The starting design is a 63-residue helical minibinder, modelled against Immunity protein 26.

Target: MKKIIVYPGEIFCIPLFMPKDDWDLKMKLSDEDLDKEFAFGRVIETSSSVLVEIFKKIGSAKTSIDEIVNSGILFSPLLIFWDGVVKKRWRIIGKTENYDKYKHSNYDKLKMIFGVGEDFRLRHFSTKKETPITREEFNGYQFSIVWFPIDLENRILKAIE

Starting binder: MTLEEKIRKEFDEFLKEKGGKPSMNEVMFFIFELTQKFSKEEKLEYRKDFDKYRGIVWDKYLK

Co-folded model of the target and the binder:
């Protein structure tokens, strides 16, 4: 399988209009779709999965990069599979110039819940330190799960209702 | 059987087969594989109340 190279700072559009039962990602974006409604994300870093942030701005694929990034994040950063872009359901539409994850994405503040069973830990991404976390604290952080494209679309749709 | 009951039953069986507690990514793959087997009507119902149905799995896992 050919890997599509995704770079930190790249911005992509996520369709909010795809059929609800399209779990196999059969629908692809066409140029005619670009005037429809999208959410937007930015790549923060890549590894075995892709760390992204999702912005509050909803608009066409022609929405300016500045409007997108200045809208703020919809929820804290999360991990995704690349399948949306690889299968051309999602599209890269631009990038943040001179992207610096510390300056542009508050990487110093990024924390996620890692672990299994009853041994959950809060991982600070910039230092790679892990500290204990209680169940009462879970509401403040994302879990380190990797989202499939359709699940992320559904999550975004629920968040903007 | 409701979709809620189906998800609860399937996840309980998955946990028993693991013998120990699965990783969070294993749970994500369980959810993905289970939803791939849903009928069209079940997929539409799942998406209609997405947080509820995913919560059945994650609330149990986190307890």
């Amino acid at each position: 399988m050919k890997k599509i190279i995704v770079y930190p700072g790249e911005i992509f559009c996520i369709p909010l209009f795809m059929p609800k039962d399209d779990w196999d990602l059969k629908m692809k974006l066409s140029d005619e779709d670009l005037d429809k409604e999208f959410a937007f994300g930015r790549v923060i870093e890549t590894s075995s999965s892709v760390l992204v942030e999702i912005f509050k701005k909803i608009g066409s694929a022609k929405t300016s990069i500045d409007e997108i990034v200045n809208s703020g994040i919809l929820f804290s950063p999360l991990l995704i599979f690349w399948d949306g872009v690889v299968k051309k359901r999602w599209r890269i539409i631009g990038k943040t110039e001179n992207y610096d994850k510390y300056k542009h994405s508050n990487y110093d503040k990024l924390k996620m819940i890692f672990g299994v069973g009853e041994d959950f830990r809060l991982r600070h991404f910039s230092t790679k330190k892990e500290t204990p976390i209680t169940r009462e604290e879970f509401n403040g952080y994302q879990f380190s799960i990797v989202w499939f494209p359709i699940d992320l679309e559904n999550r975004i749709l629920k968040a903007i209702e | 059987m409701t979709l809620e009951e189906k998800i609860r039953k399937e996840f309980d069986e998955f946990l028993k087969e693991k013998g120990g507690k699965p990783s969070m990514n294993e749970v994500m793959f369980f959810i993905f594989e289970l939803t791939q087997k849903f009928s069209k009507e079940e997929k539409l119902e799942y998406r209609k109340d997405f947080d509820k149905y995913r919560g059945i799995v994650w609330d149990k896992y986190l307890k």

The binder's helix 2 lays Met24, Met28, Phe29 and Phe32 on a hydrophobic target surface that includes Phe120, Ile145 and Phe148. Helix 3 meets the target's Trp23 and Asn154. Helix 4 sets Phe50 and Arg54 against the target's Trp147 and Asp151, and the chain ends beside the target's Arg135.

All structures and effects here come from a prediction model, and real binding may differ. Each mutant is compared with the baseline, the best design so far.

## Phe50Tyr

Any binding penalty from Phe50Tyr?

Prediction: Yes, a penalty. The binder's Phe50 packs against target residues Trp147, Asp151, Asn154 and Arg155, but the mutant cannot be placed confidently. This enclosed site may have no room for a hydroxyl.

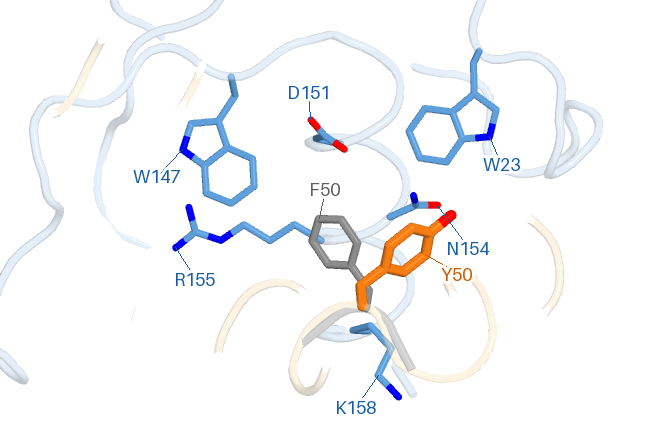
Phe50Tyr overlaid on the baseline pose near Trp147 and Asp151, with the old side chain gray, the new one orange and target residues blue. In every panel, a dashed line is a polar contact in that particular model; the discussion ignores those that don't recur across predictions.

## Lys63Gln

Is the Lys63Gln mutant worse at binding than the baseline?

Prediction: No, it's better, and becomes the baseline. The binder's last residue keeps its backbone hydrogen bond to the target's Arg135, though binder Arg47 loses one to the backbone of target Pro19. Removing a positive charge near Arg135 may ease repulsion.

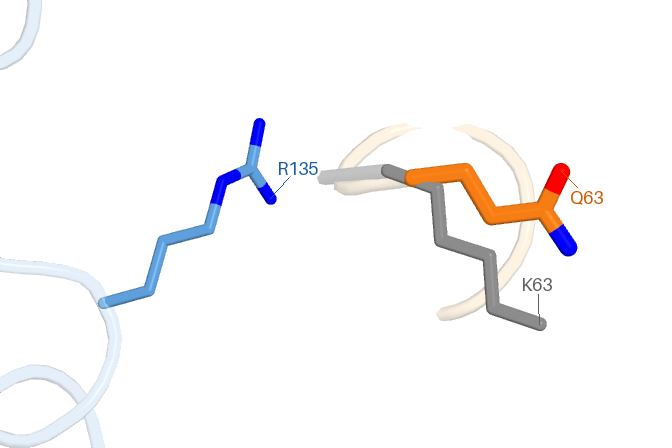
Lys63Gln beside the target's Arg135.

## Phe50Arg

Would Phe50Arg make a stronger or a weaker binding candidate?

Prediction: Much weaker, it seems, with no reliable pose. A flexible, charged chain probably cannot replace the ring's fit against the target's Trp147, even with Asp151 nearby.

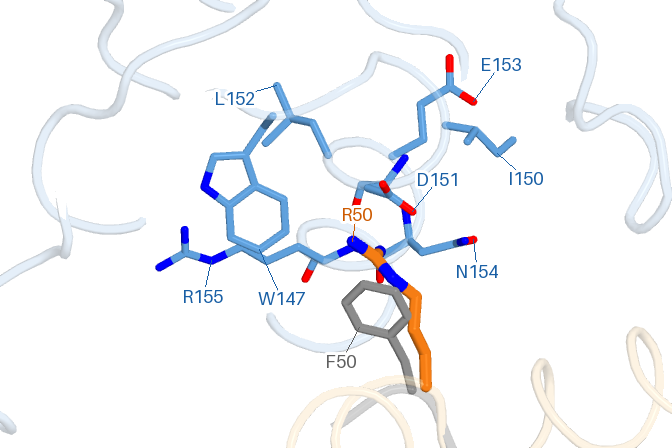
Phe50Arg overlaid on the baseline pose near the target's Trp147, Asp151 and Arg155.

## Asp51Asn

Does Asp51Asn carry a binding penalty?

Prediction: None, and no bonus either. The binder's Asp51 rests against the target's Lys158, while the neutral asparagine only grazes it. That contact seems dispensable here, and the baseline stays.

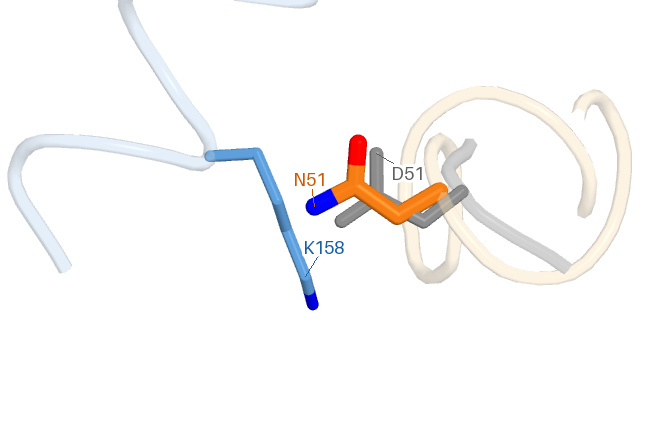
Asp51Asn beside the target's Lys158.

## Phe29Asp

Does Phe29Asp bind worse than the baseline?

Prediction: Yes, far worse. The binder's Phe29 sits against the target's Phe81 and Phe148, and the mutant's placement is uncertain. A small, charged carboxylate is likely a poor partner for these rings.

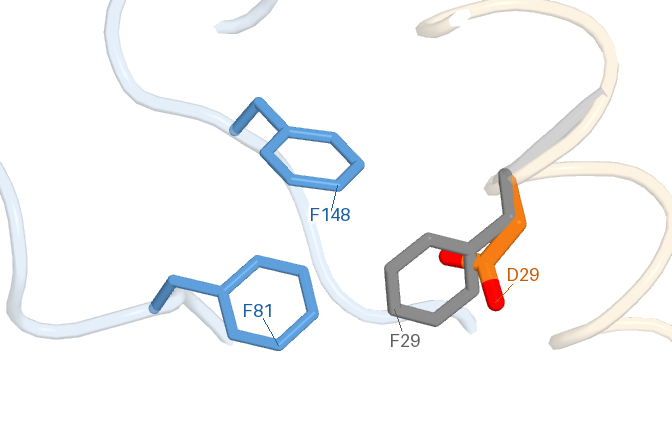
Phe29Asp overlaid on the baseline pose near the target's Phe81 and Phe148.

## Phe50Ile

Is Phe50Ile a stronger or a weaker candidate?

Prediction: Much weaker, it seems, and the model finds no convincing pose. Isoleucine is hydrophobic but branched, so the site beside the target's Trp147 appears to require phenylalanine's flat shape as well.

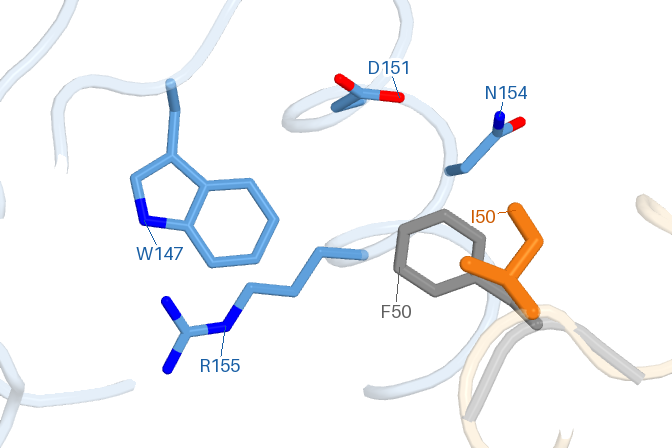
Phe50Ile overlaid on the baseline pose near the target's Trp147 and Asn154.

## Phe50Tyr with Gln63

Any penalty from Phe50Tyr now that the baseline carries Gln63?

Prediction: Yes, a large one, again without a dependable pose. Tyrosine, arginine and isoleucine all fall short, suggesting that the target's Trp147 and its neighbors select for a plain, nonpolar ring.

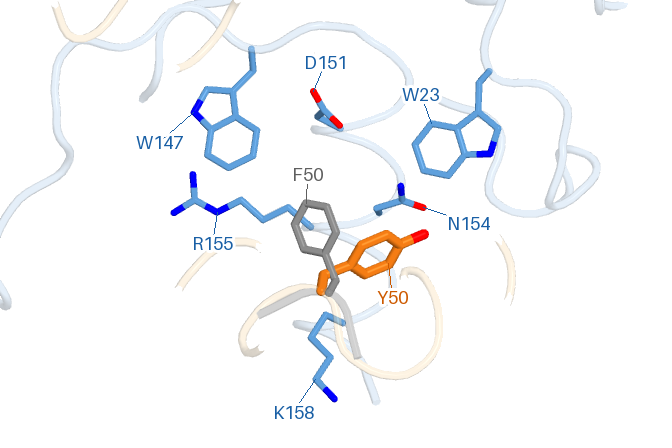
Phe50Tyr overlaid on the baseline pose near the target's Trp147 and Arg155.

## Thr35Val

Is the Thr35Val mutant worse at binding?

Prediction: Yes, far worse, with no trustworthy placement. The binder's Thr35 only brushes the target's Trp23, and valine is similar in size. The lost hydroxyl may matter, but the contacts don't explain the drop.

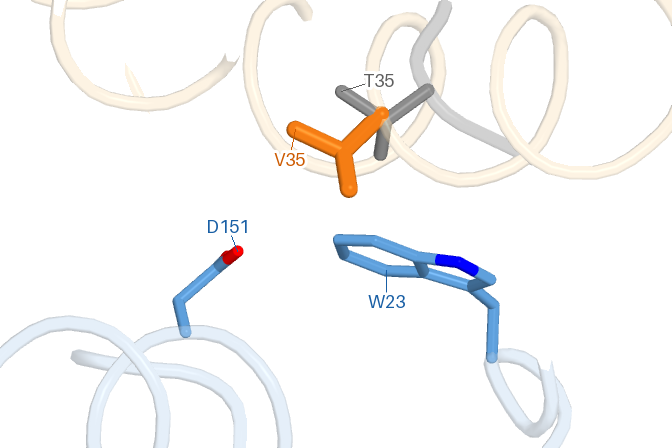
Thr35Val overlaid on the baseline pose near the target's Trp23 and Asp151.

## Lys48Arg

Would Lys48Arg strengthen or weaken the candidate?

Prediction: Strengthen it, apparently, and this becomes the baseline. The binder's Lys48 skims the target's Lys158, and arginine also comes faintly within reach of Glu161, perhaps a favorable charge pairing. Meanwhile, binder Arg47 replaces Tyr46 against the target's Trp23, so the benefit may be indirect.

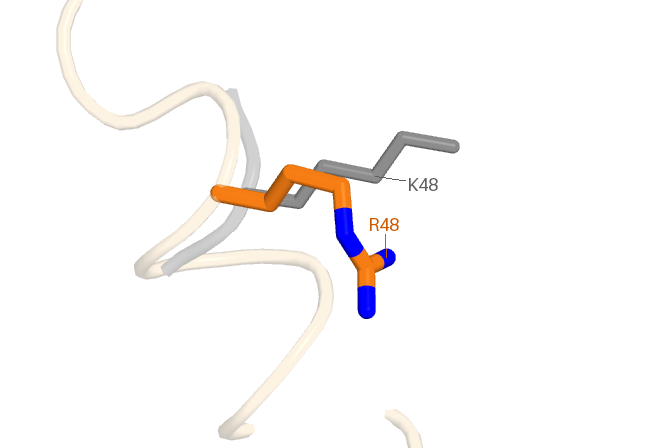
Lys48Arg, with no target residue close enough to be drawn.

## Asp51Asn with Arg48

Any binding cost from Asp51Asn on this baseline?

Prediction: Yes, a heavy one. The binder's Asp51 still lies against the target's Lys158, but now the mutant's pose is unreliable. The contacts don't explain the difference, though the negative charge might matter more with binder Arg48 nearby.

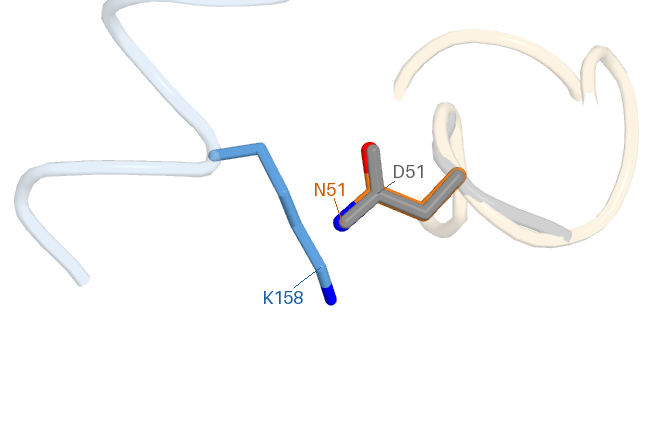
Asp51Asn overlaid on the baseline pose near the target's Lys158.

## Arg48Tyr

Is Arg48Tyr worse at binding than the baseline?

Prediction: Yes, far worse, and it cannot be docked with confidence. The binder's Arg48 has only glancing contact with the target's Lys158 and Glu161. A flexible, positive side chain may suit this charged edge better than a ring.

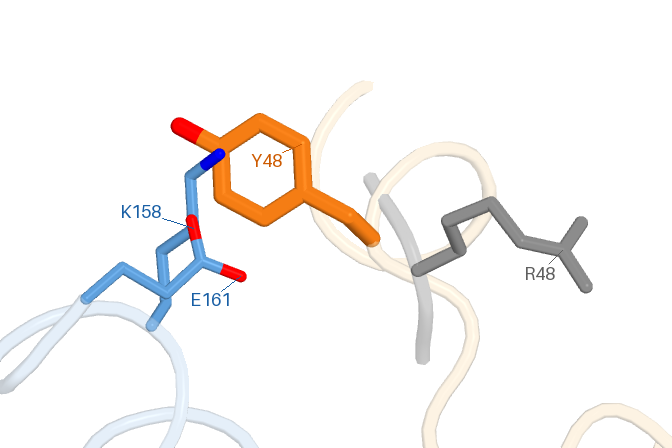
Arg48Tyr overlaid on the baseline pose near the target's Lys158 and Glu161.

## Arg47Glu

Would Arg47Glu be a stronger or a weaker candidate?

Prediction: Much weaker, it seems. The binder's Arg47 lies against target residues Met18, Trp23, Asn154 and Leu157 and hydrogen-bonds to Asn154. Glutamate, shorter and oppositely charged, probably cannot fill that role, and no credible pose emerges.

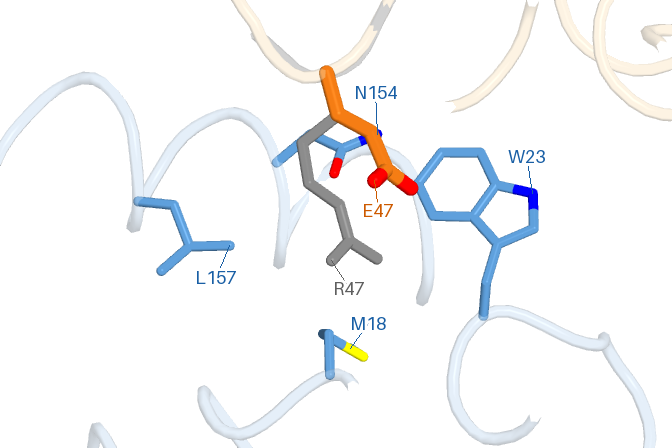
Arg47Glu overlaid on the baseline pose near the target's Met18, Trp23, Asn154 and Leu157.

## Phe32Leu

Any binding penalty from Phe32Leu?

Prediction: Yes, a large one, with the pose left in doubt. The binder's Phe32 covers the target's Leu25 and Phe148. Leucine is also hydrophobic, but may lack the breadth to span them.

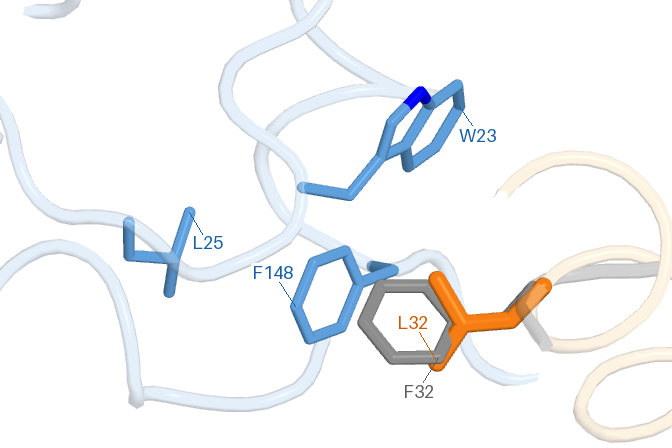
Phe32Leu near the target's Trp23, Leu25 and Phe148.

## Lys43Ser

Does the Lys43Ser mutant bind worse?

Prediction: Yes, far worse. The binder's Lys43 lies against the target's Trp23, and the mutant has no reliable placement. Lysine's long chain and positive tip suit an aromatic face, which serine is probably too short to reach.

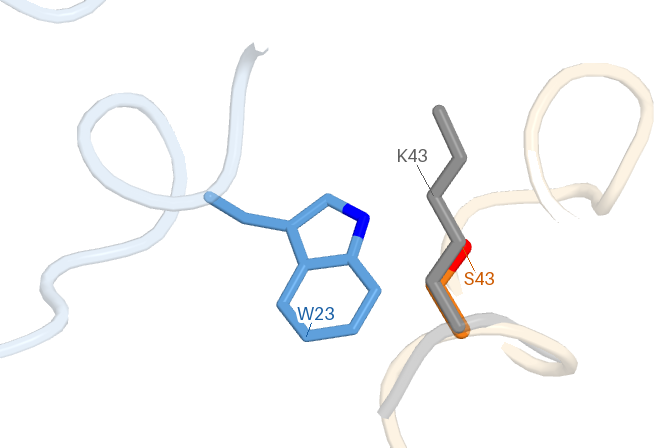
Lys43Ser overlaid on the baseline pose near the target's Trp23.

## Asn25Arg

Is Asn25Arg a stronger or a weaker candidate?

Prediction: Much weaker, it seems, and its pose is uncertain. The binder's Asn25 lightly touches the target's loop at Ser144, Ile145 and Val146. Arginine may be too bulky there.

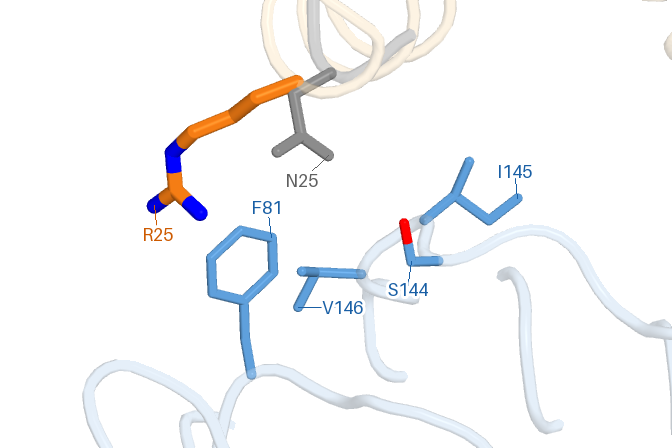
Asn25Arg near the target's Phe81, Ser144, Ile145 and Val146.

## Arg54Phe

Is there a binding penalty from Arg54Phe?

Prediction: None; it's a large bonus, and the mutant becomes the baseline. Both side chains pack against the target's Trp147, but a nonpolar ring plausibly complements the tryptophan better and is easier to bury. The binder's Leu44 also gains contact with the target's Trp23.

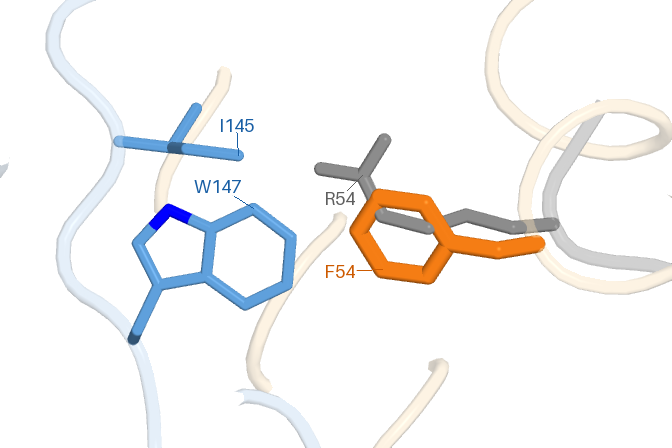
Arg54Phe near the target's Ile145 and Trp147.

## Met24Leu

Is Met24Leu worse at binding than the baseline?

Prediction: No, they're comparable, so methionine stays. Leucine keeps the contacts with the target's Phe120 and Phe143 but loses Ile145. This patch seems to accept either hydrophobic shape.

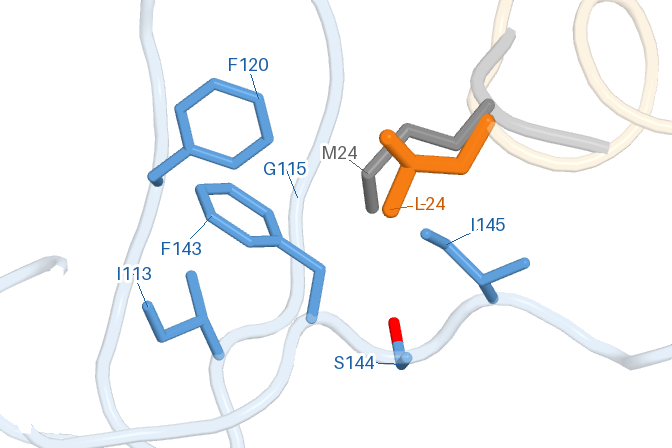
Met24Leu near the target's Phe120, Phe143 and Ile145.

## Asp49Gly

Would Asp49Gly make a stronger or a weaker candidate?

Prediction: Much weaker, it seems, with no convincing pose. The binder's Asp49 forms a salt bridge with the target's Lys158. Glycine cannot, and may also loosen the binder loop leading into Phe50.

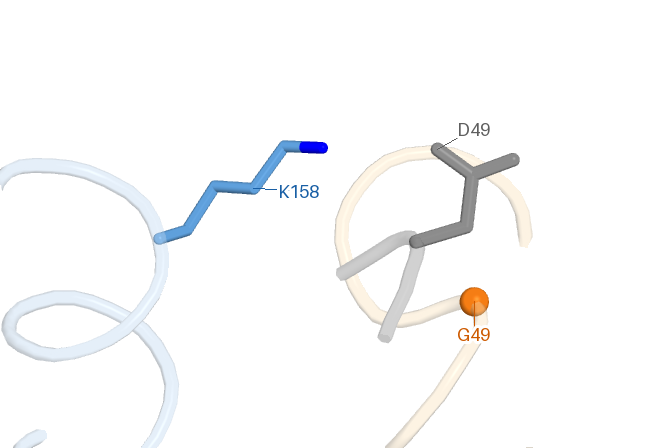
Asp49Gly overlaid on the baseline pose near the target's Lys158.

## Phe32Tyr

Any binding penalty from Phe32Tyr?

Prediction: None, and no bonus either, so phenylalanine stays. Tyrosine still covers the target's Leu25 and Phe148, although binder residues Leu44 and Arg47 lose contact with the target's Trp23. Given the leucine result, the ring seems to be what counts.

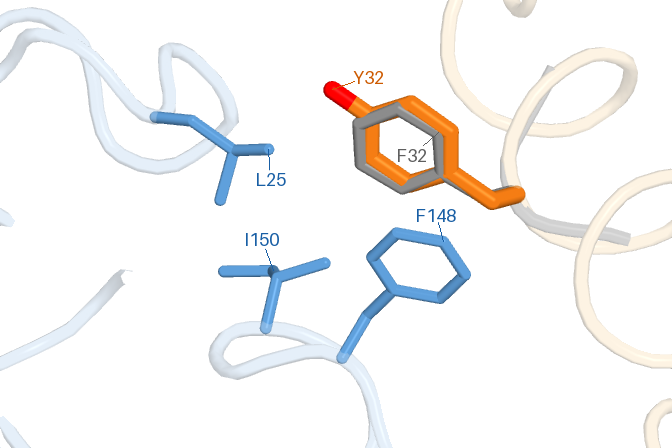
Phe32Tyr near the target's Leu25, Phe148 and Ile150.

## The final design

The best design carries Lys48Arg + Arg54Phe + Lys63Gln. It is predicted to bind far better than the start, with a confidently modelled interface.

Final binder: MTLEEKIRKEFDEFLKEKGGKPSMNEVMFFIFELTQKFSKEEKLEYRRDFDKYFGIVWDKYLQ

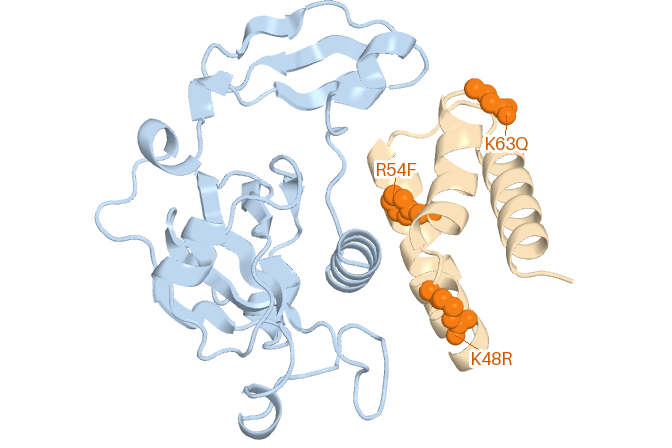
The final complex, target pale blue and binder pale orange, with side chains that differ from the start as orange spheres.

## What the target wants

The predictions favor aromatic rings against the target's own. Binder positions 50 and 54 do best with phenylalanine beside the target's Trp147, and Phe29 and Phe32 cover the target's Phe148. Position 32 tolerates tyrosine, whereas position 50 does not. Position 24 accepts methionine or leucine against the target's Phe120 and Phe143.

Around this core, the model prefers long, positive side chains at binder positions 43 and 47 by the target's Trp23, and arginine at 48. Aspartates at 49 and 51 suit the target's Lys158, and neutral glutamine at 63 does better than lysine near the target's Arg135.

The predictions discourage replacing the interface rings with charged or aliphatic residues, shortening the binder's Lys43 or reversing the charge of its Arg47. Even lightly touching binder residues, such as Asn25 and Thr35, can be sensitive, and a mutation tolerated on one baseline may be costly on the next.